The target was a lasso peptide biosynthesis protein from Gammaproteobacteria.

Target sequence: MVDAWLNTAGKLAEGLSNGKRLYHAYAALIRFIDADDWAGACHSSSAVLYILLSEMGFSPRLMIGEVRAPAGTFDHSWVEVEGKIFDAAAGYPGEECIDVGGSVFASVDLRTGRPTENDYGVSSQDGLDDVGRFVAGANLSDYAAGMPPGPSLWDLAKLIGAACGVKLKVGDLRRKYGKVQRTLASSEAVG

Starting minibinder sequence: SIKRMIEIAQLASPIITELYEYYKKRGGGITLEDAMEYVLEELRKILPEKDFDLARSLVRFQLSR

Backbone model:
């Protein structure tokens, strides 16, 4: 399954600026998610991708917001590069989460090979839940302090970065990215 | 607040770690619901009641990912 998705992503990358490097970062991330059964990890995996692409010279945006899929609306984090959506976690929902399609590469649903049907950055009356509000309000240092026990955000970025040829040091990452805050995506974000 | 969520997460983290090490050592597992109950029961010993809803949300987040 992930190999078929990555084959599709690889073809899509041919149409992107520096797409081969972008593809390698995305592939390293999704292979880690698949191999480690890292389901439901949209907030952490998007932060890792953001860090890797930033280290590779891209200008990614780290996003959080509500996403409307045909099956329902949920809180989510993702990455944008030049207006295109990169969302590896979408294809790996947590045990209690609905199936919202395949992983998304360059705004394409890798399960179908067509533009994603997920609408990123919608606004509901209730907004983000408590965890979503924490993630949206926290910088990455604060987010990392609230992460589940286990490897830190910085450890994960270093590990996954090594798999795509990016040599990183935890101390450098914490210093460089610790103050980064996600951008809240909303059609009515003017408050 | 963000500071309060971090404080609760840091209080929960060693409880969760101890629980995981216990089951890893014995070769068994624990359901999400049983893990939730255990961690929240331990947290109730040290958190004021006003923080229980927030703690529940955060512990579920930590145990799910």

All structures and binding changes described here were predicted by computation, and none was measured.

## Design 1: S13P

Binder S13, in helix 1, grazed target P149. Introducing S13P lowered the predicted affinity, and the starting sequence remained the best design so far. The variant could not be placed reliably on the target. Proline lacks a backbone NH and may have distorted the helix.

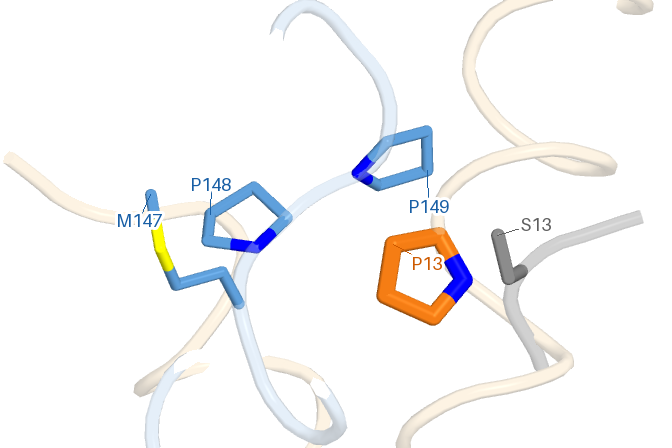
S13P overlaid on the earlier design's pose, with the old side chain in gray, the new one in orange and target M147, P148 and P149 in blue. Here and below, any dashes link polar atoms that lie close in one sampled model; the description keeps to bonds found in a majority of the models.

## Design 2: L58Q

Binder L58, in helix 3, made only faint contact with target G146. In the L58Q variant, predicted recognition of the target was far better, and the substitution was kept. Q58 hydrogen-bonded to the backbone of target G146, as did binder Q62, which gave up its contact with target P148. Binder M5 and S57 also settled against target V131 and D130, respectively. The amide probably helped by satisfying an exposed backbone group, which a leucine side chain cannot do.

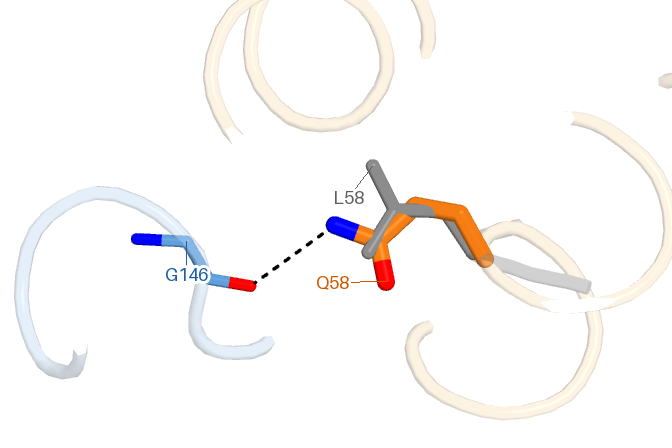
L58Q with target G146.

## Design 3: F61W

Binder F61, in helix 3, sat against target V131, Y143 and P148. Swapped into the best design so far, F61W left predicted binding about the same and was not kept. The larger ring held those contacts and added target F134, G146 and M147. Meanwhile, binder Q62 traded its hydrogen bond to target G146 for contact with P148, so the gain and loss may have cancelled.

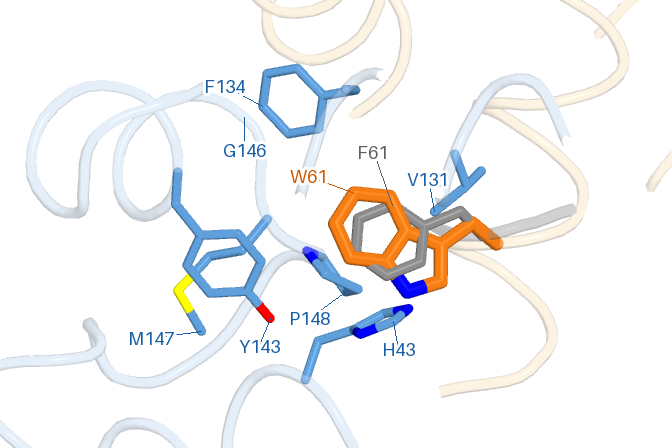
F61W with target H43, V131, F134, Y143, G146, M147 and P148.

## Design 4: F61Y+R65K

Binder F61 rested on target V131, Y143 and P148, while R65, at the binder's C-terminus, brushed target W38, A41 and P148. As I read the prediction, F61Y+R65K was a large loss for binding, and the pair was dropped. No dependable pose emerged. A tyrosine hydroxyl might be costly in that largely nonpolar site, but its effect could not be separated from the lysine's.

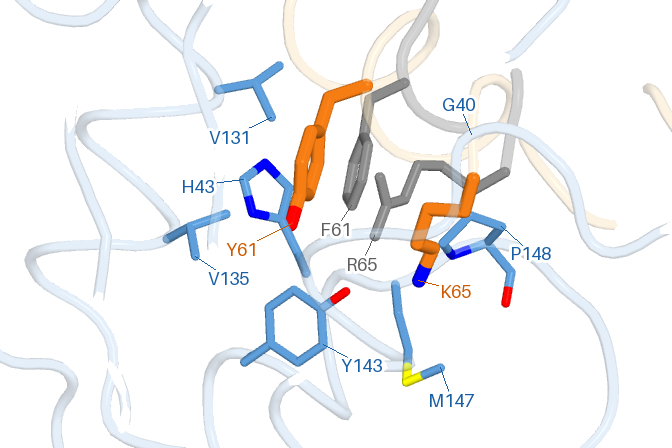
F61Y+R65K overlaid on the earlier design's pose, with target residues including H43, V131, Y143 and P148.

## Design 5: I16V+L32R

Binder I16, in helix 1, leaned on target P149, and binder L32, in helix 2, just reached target E95 and E96. Owing to I16V+L32R, the modelled complex strengthened, and this became the best design so far. The contacts did not explain why, since both positions touched the target much as before. Arginine near those glutamates could have added electrostatic attraction, though neither substitution was tested alone.

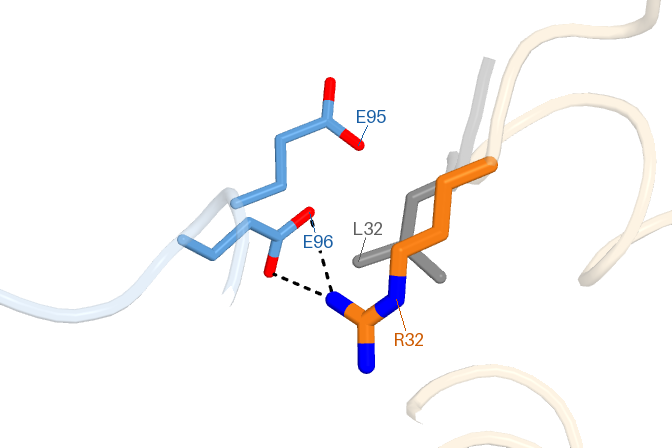
L32R with target E95 and E96.

## Design 6: I2V+Q10M

In binder helix 1, I2 lay against target F134, G137, A138 and D142, and Q10 skimmed target A145. Introducing I2V+Q10M kept the predicted affinity roughly level, and neither substitution was carried forward. V2 retained the isoleucine's partners, while M10 found no lasting contact. A smaller branched side chain seemed sufficient at position 2, and position 10 had little contact to lose in this design.

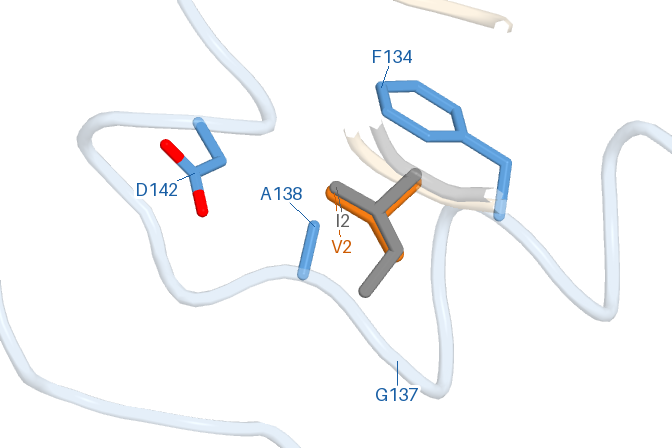
I2V with target F134, G137, A138 and D142.

## Design 7: I6Y+R65Y

Binder I6, in helix 1, nestled against target F134, D142 and A145, and binder R65 made a backbone hydrogen bond to target W38. In the I6Y+R65Y variant, predicted recognition was far poorer, and the pair was discarded. The binding arrangement was too uncertain to assign new contacts. Tyrosine may have been too bulky at position 6, although the terminal substitution could also have contributed.

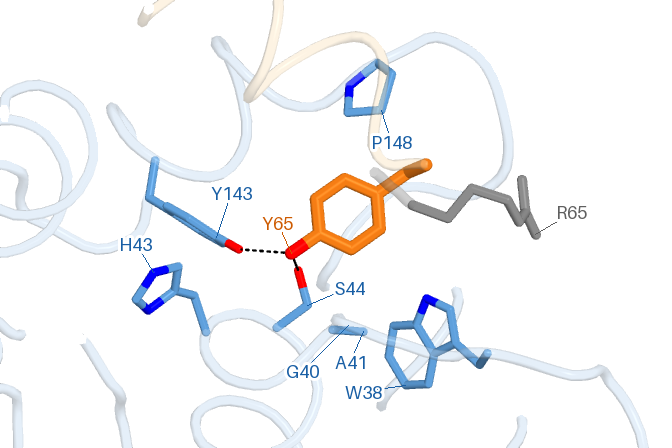
R65Y with target residues including W38, A41, H43 and P148.

## Design 8: S13M+Q58L+F61H+R65T

Binder S13 lightly touched target P149, and binder Q58 hydrogen-bonded to the target's G146 backbone. Binder F61 contacted target V131, Y143, M147 and P148, while binder R65 had its backbone bond to target W38. Swapped into the best design so far, S13M+Q58L+F61H+R65T severely impaired predicted binding and was set aside. No trustworthy complex resulted. Removing the Q58 amide and putting a smaller, more polar ring at position 61 were plausible causes, but none of the substitutions was isolated.

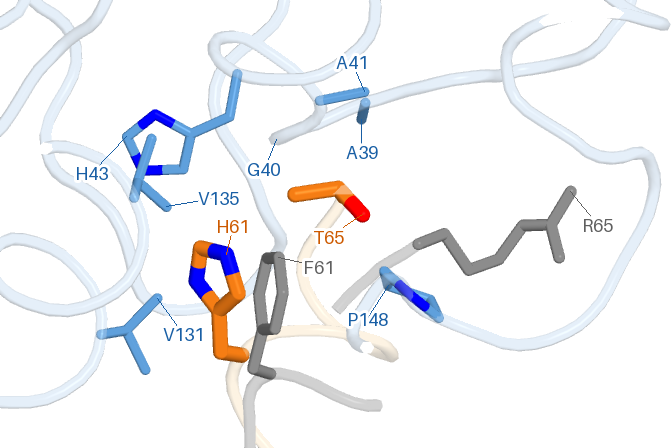
F61H+R65T overlaid on the earlier design's pose, with target residues including A41, H43, V131 and P148.

## Design 9: E33W+D53R

Binder E33, in helix 2, had no consistent target contact, and binder D53, in helix 3, grazed target D130. To my eye, the prediction made E33W+D53R a heavy loss for binding, and the best design so far stood. The variant had no well-defined pose, and the sparse earlier contacts offered no explanation. Charge alone would have suggested a benefit from arginine near target D130.

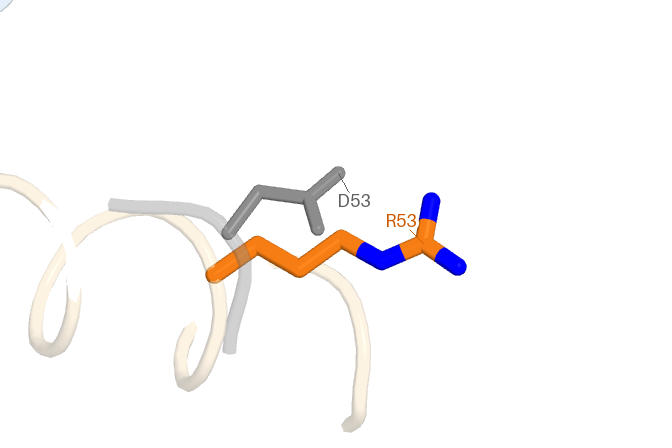
D53R overlaid on the earlier design's pose, with no target residue close enough to draw.

## Design 10: A9R+F61Q

Binder A9, in helix 1, sat against target G146, and binder F61 against target V131, Y143, M147 and P148. Owing to A9R+F61Q, the modelled complex weakened sharply, and the pair was not kept. The binder's placement became uncertain. Arginine may have crowded a space suited to alanine, glutamine may have sacrificed aromatic packing, or both.

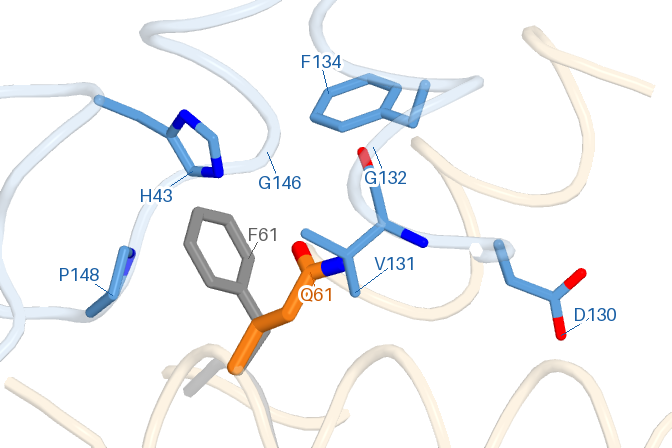
F61Q overlaid on the earlier design's pose, with target residues including H43, V131, F134 and P148.

## Design 11: I6V+Q58T

Binder I6 touched target F134, D142 and A145, and binder Q58 bonded to the backbone of target G146. Introducing I6V+Q58T lowered the predicted affinity, so both were left behind. V6 kept the same partners, but T58 made no stable contact. Binder M5, L54 and Q62 lost target V131, D130 and P149, respectively, although binder F61 gained target F134 and G146. Threonine was probably too short to replace the glutamine's hydrogen bond, though valine may have shared the cost.

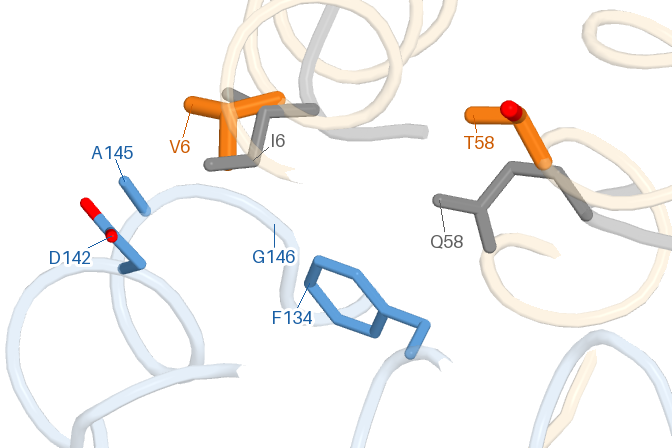
I6V+Q58T with target F134, D142, A145 and G146.

## Design 12: S13R+Q58L

Binder S13 still only brushed target P149, while binder Q58 held its hydrogen bond to target G146. In the S13R+Q58L variant, predicted recognition was better, making it the best design so far. R13 lay along target A145, G146 and P149 and hydrogen-bonded to the M147 backbone, and the restored L58 met target F134. Helix 1 contacts also shifted: binder M5, I6 and A9 gained target R133, A138 and F134, respectively, while binder I2 and M5 shed some earlier partners.

Since leucine had fared far worse than glutamine in design 2, arginine was the likelier source of the gain. It may have taken over the job of bonding to this stretch of target backbone, though it was never tested alone.

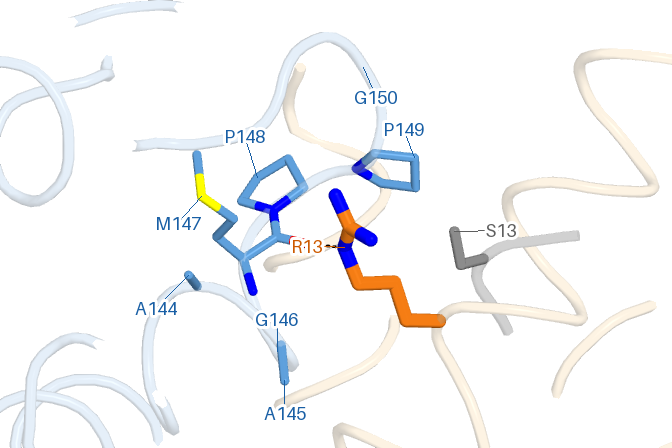
S13R with target A144 through G150.

## Design 13: V16I+K24R+G28E+F61W

Binder V16 touched target P149, and binder F61 contacted target H43, V131, Y143 and P148. Binder K24, in helix 1, and G28, in the following loop, had no persistent target partners. Swapped into the best design so far, V16I+K24R+G28E+F61W boosted predicted binding, and the whole set was carried forward.

W61 added target F134 and M147, I16 stayed on target P149, and R24 and E28 remained off the interface. Binder Q10 gained hydrogen bonds to the side chain and backbone of target D142, and binder A9 gained contact with target G146. Tryptophan had been neutral in design 3, so either its broader ring suited the altered interface or the other substitutions contributed.

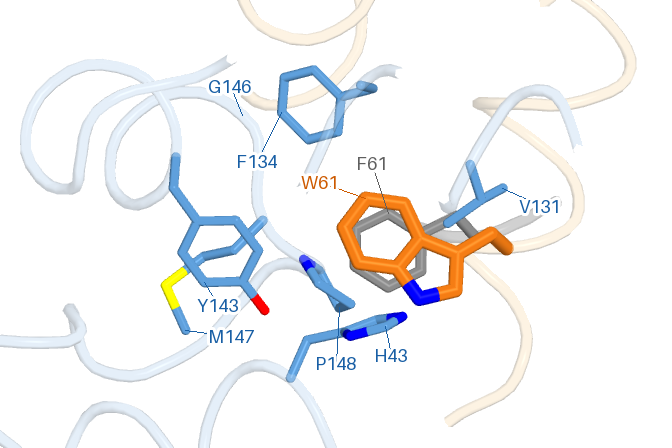
F61W with target H43, V131, F134, Y143, G146, M147 and P148.

## Design 14: Q62V

Binder Q62, in helix 3, hydrogen-bonded to the backbone of target G146 and rested against target P148. The way I saw it, Q62V was a large predicted loss for binding, and glutamine stayed. V62 still touched target P148 but could not form the bond. Helix 1 contacts rearranged too, with binder M5, I6 and A9 losing partners while I2 and R13 gained some. The bond probably helped seat the binder. In design 3, added ring contacts may have offset its loss.

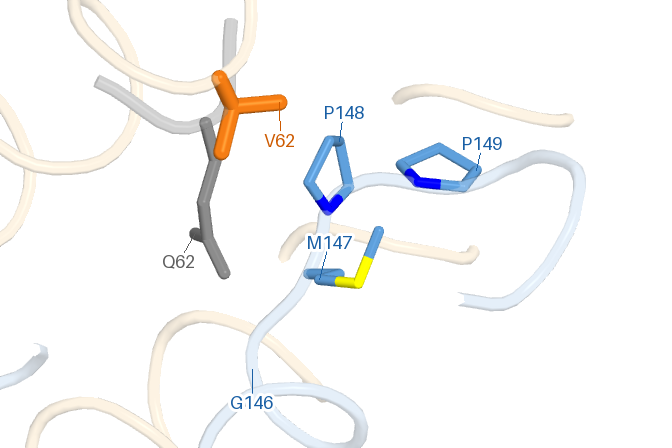
Q62V with target G146, M147, P148 and P149.

## Design 15: Q10P

Binder Q10 hydrogen-bonded to the side chain and backbone of target D142 and lay against target A145. Owing to Q10P, the modelled complex weakened, and the substitution was dropped. P10 kept only the contact with target A145. Binder R13 and Y20 also lost target P149, and R13 lost its bond to the target's G150 backbone. Proline likely disturbed helix 1 as well as removing the amide.

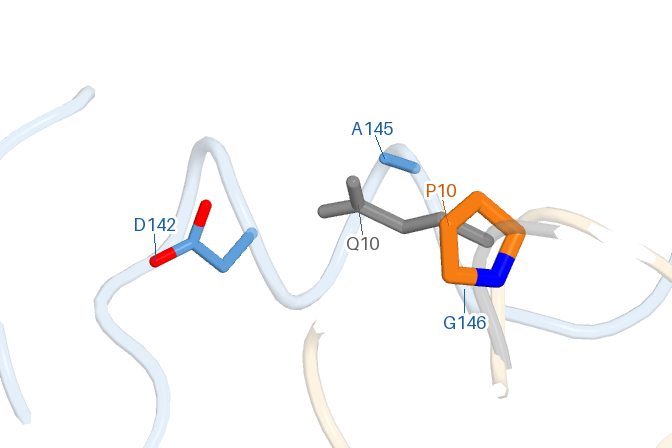
Q10P with target D142, A145 and G146.

## Design 16: A9S+R13W

Binder A9 fitted against target F134 and G146. Binder R13 ran along target A145, G146, M147 and P149, bonding to the backbone of M147, P148 and G150. Introducing A9S+R13W greatly lowered the predicted affinity, and the pair was not kept.

S9 hydrogen-bonded to the backbone of target G146 but lost F134. W13 kept much of the packing and the bond to target M147, but lost the bonds to P148 and G150. Among other shifts, binder Q10 lost its bond to the target's D142 backbone. Tryptophan probably could not replace arginine's spread of hydrogen-bond donors, though serine may also have hurt.

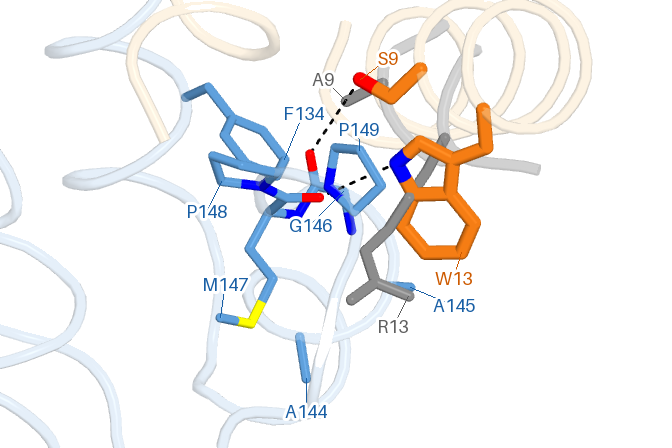
A9S+R13W with target F134 and A144 through P149.

## The best design and what the predictions favored

Design 13 was the best overall, with a confidently modelled interface and far better predicted binding than the start. Its net substitutions were S13R+K24R+G28E+L32R+F61W, since positions 16 and 58 had returned to their original residues.

Final sequence: SIKRMIEIAQLARPIITELYEYYRKRGEGITREDAMEYVLEELRKILPEKDFDLARSLVRWQLSR

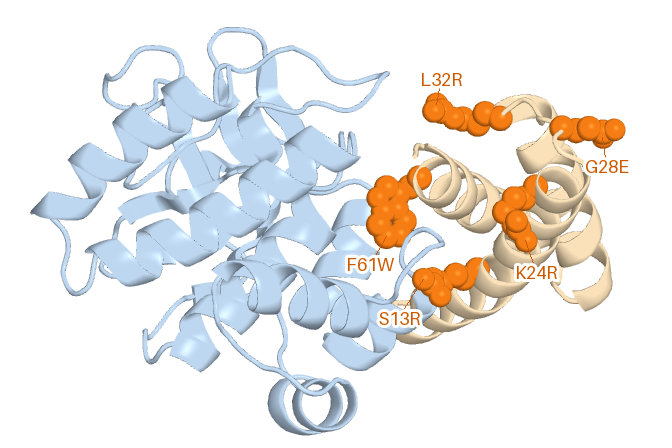
The whole final complex, with the target in pale blue, the binder in pale orange and the side chains that differ from the start as orange spheres.

The predictions favored long polar side chains that reached the target backbone from G146 to G150. Binder R13 and Q62 filled that role in the end. Glutamine at binder position 58 helped while position 13 was serine, and leucine served there alongside R13. Further polar links joined binder Q10 to target D142, binder S57 to target D130 and, through a salt bridge, binder R32 to target E95.

They also favored nonpolar cover for target V131, F134, Y143 and P148. This came from a large aromatic, phenylalanine or tryptophan, at binder position 61, supported by binder M5, I6, L58 and the small A9. Binder I16 and Y20 covered target P149, and valine appeared tolerable at binder positions 2 and 16.

The predictions argued most directly against proline at binder positions 10 and 13 and valine at 62. Bulky residues at 6 or 9, threonine at 58, tryptophan at 13, and tyrosine, histidine or glutamine at 61 also looked best avoided, as did E33W+D53R and replacements of R65, though each of these was tried only in combination.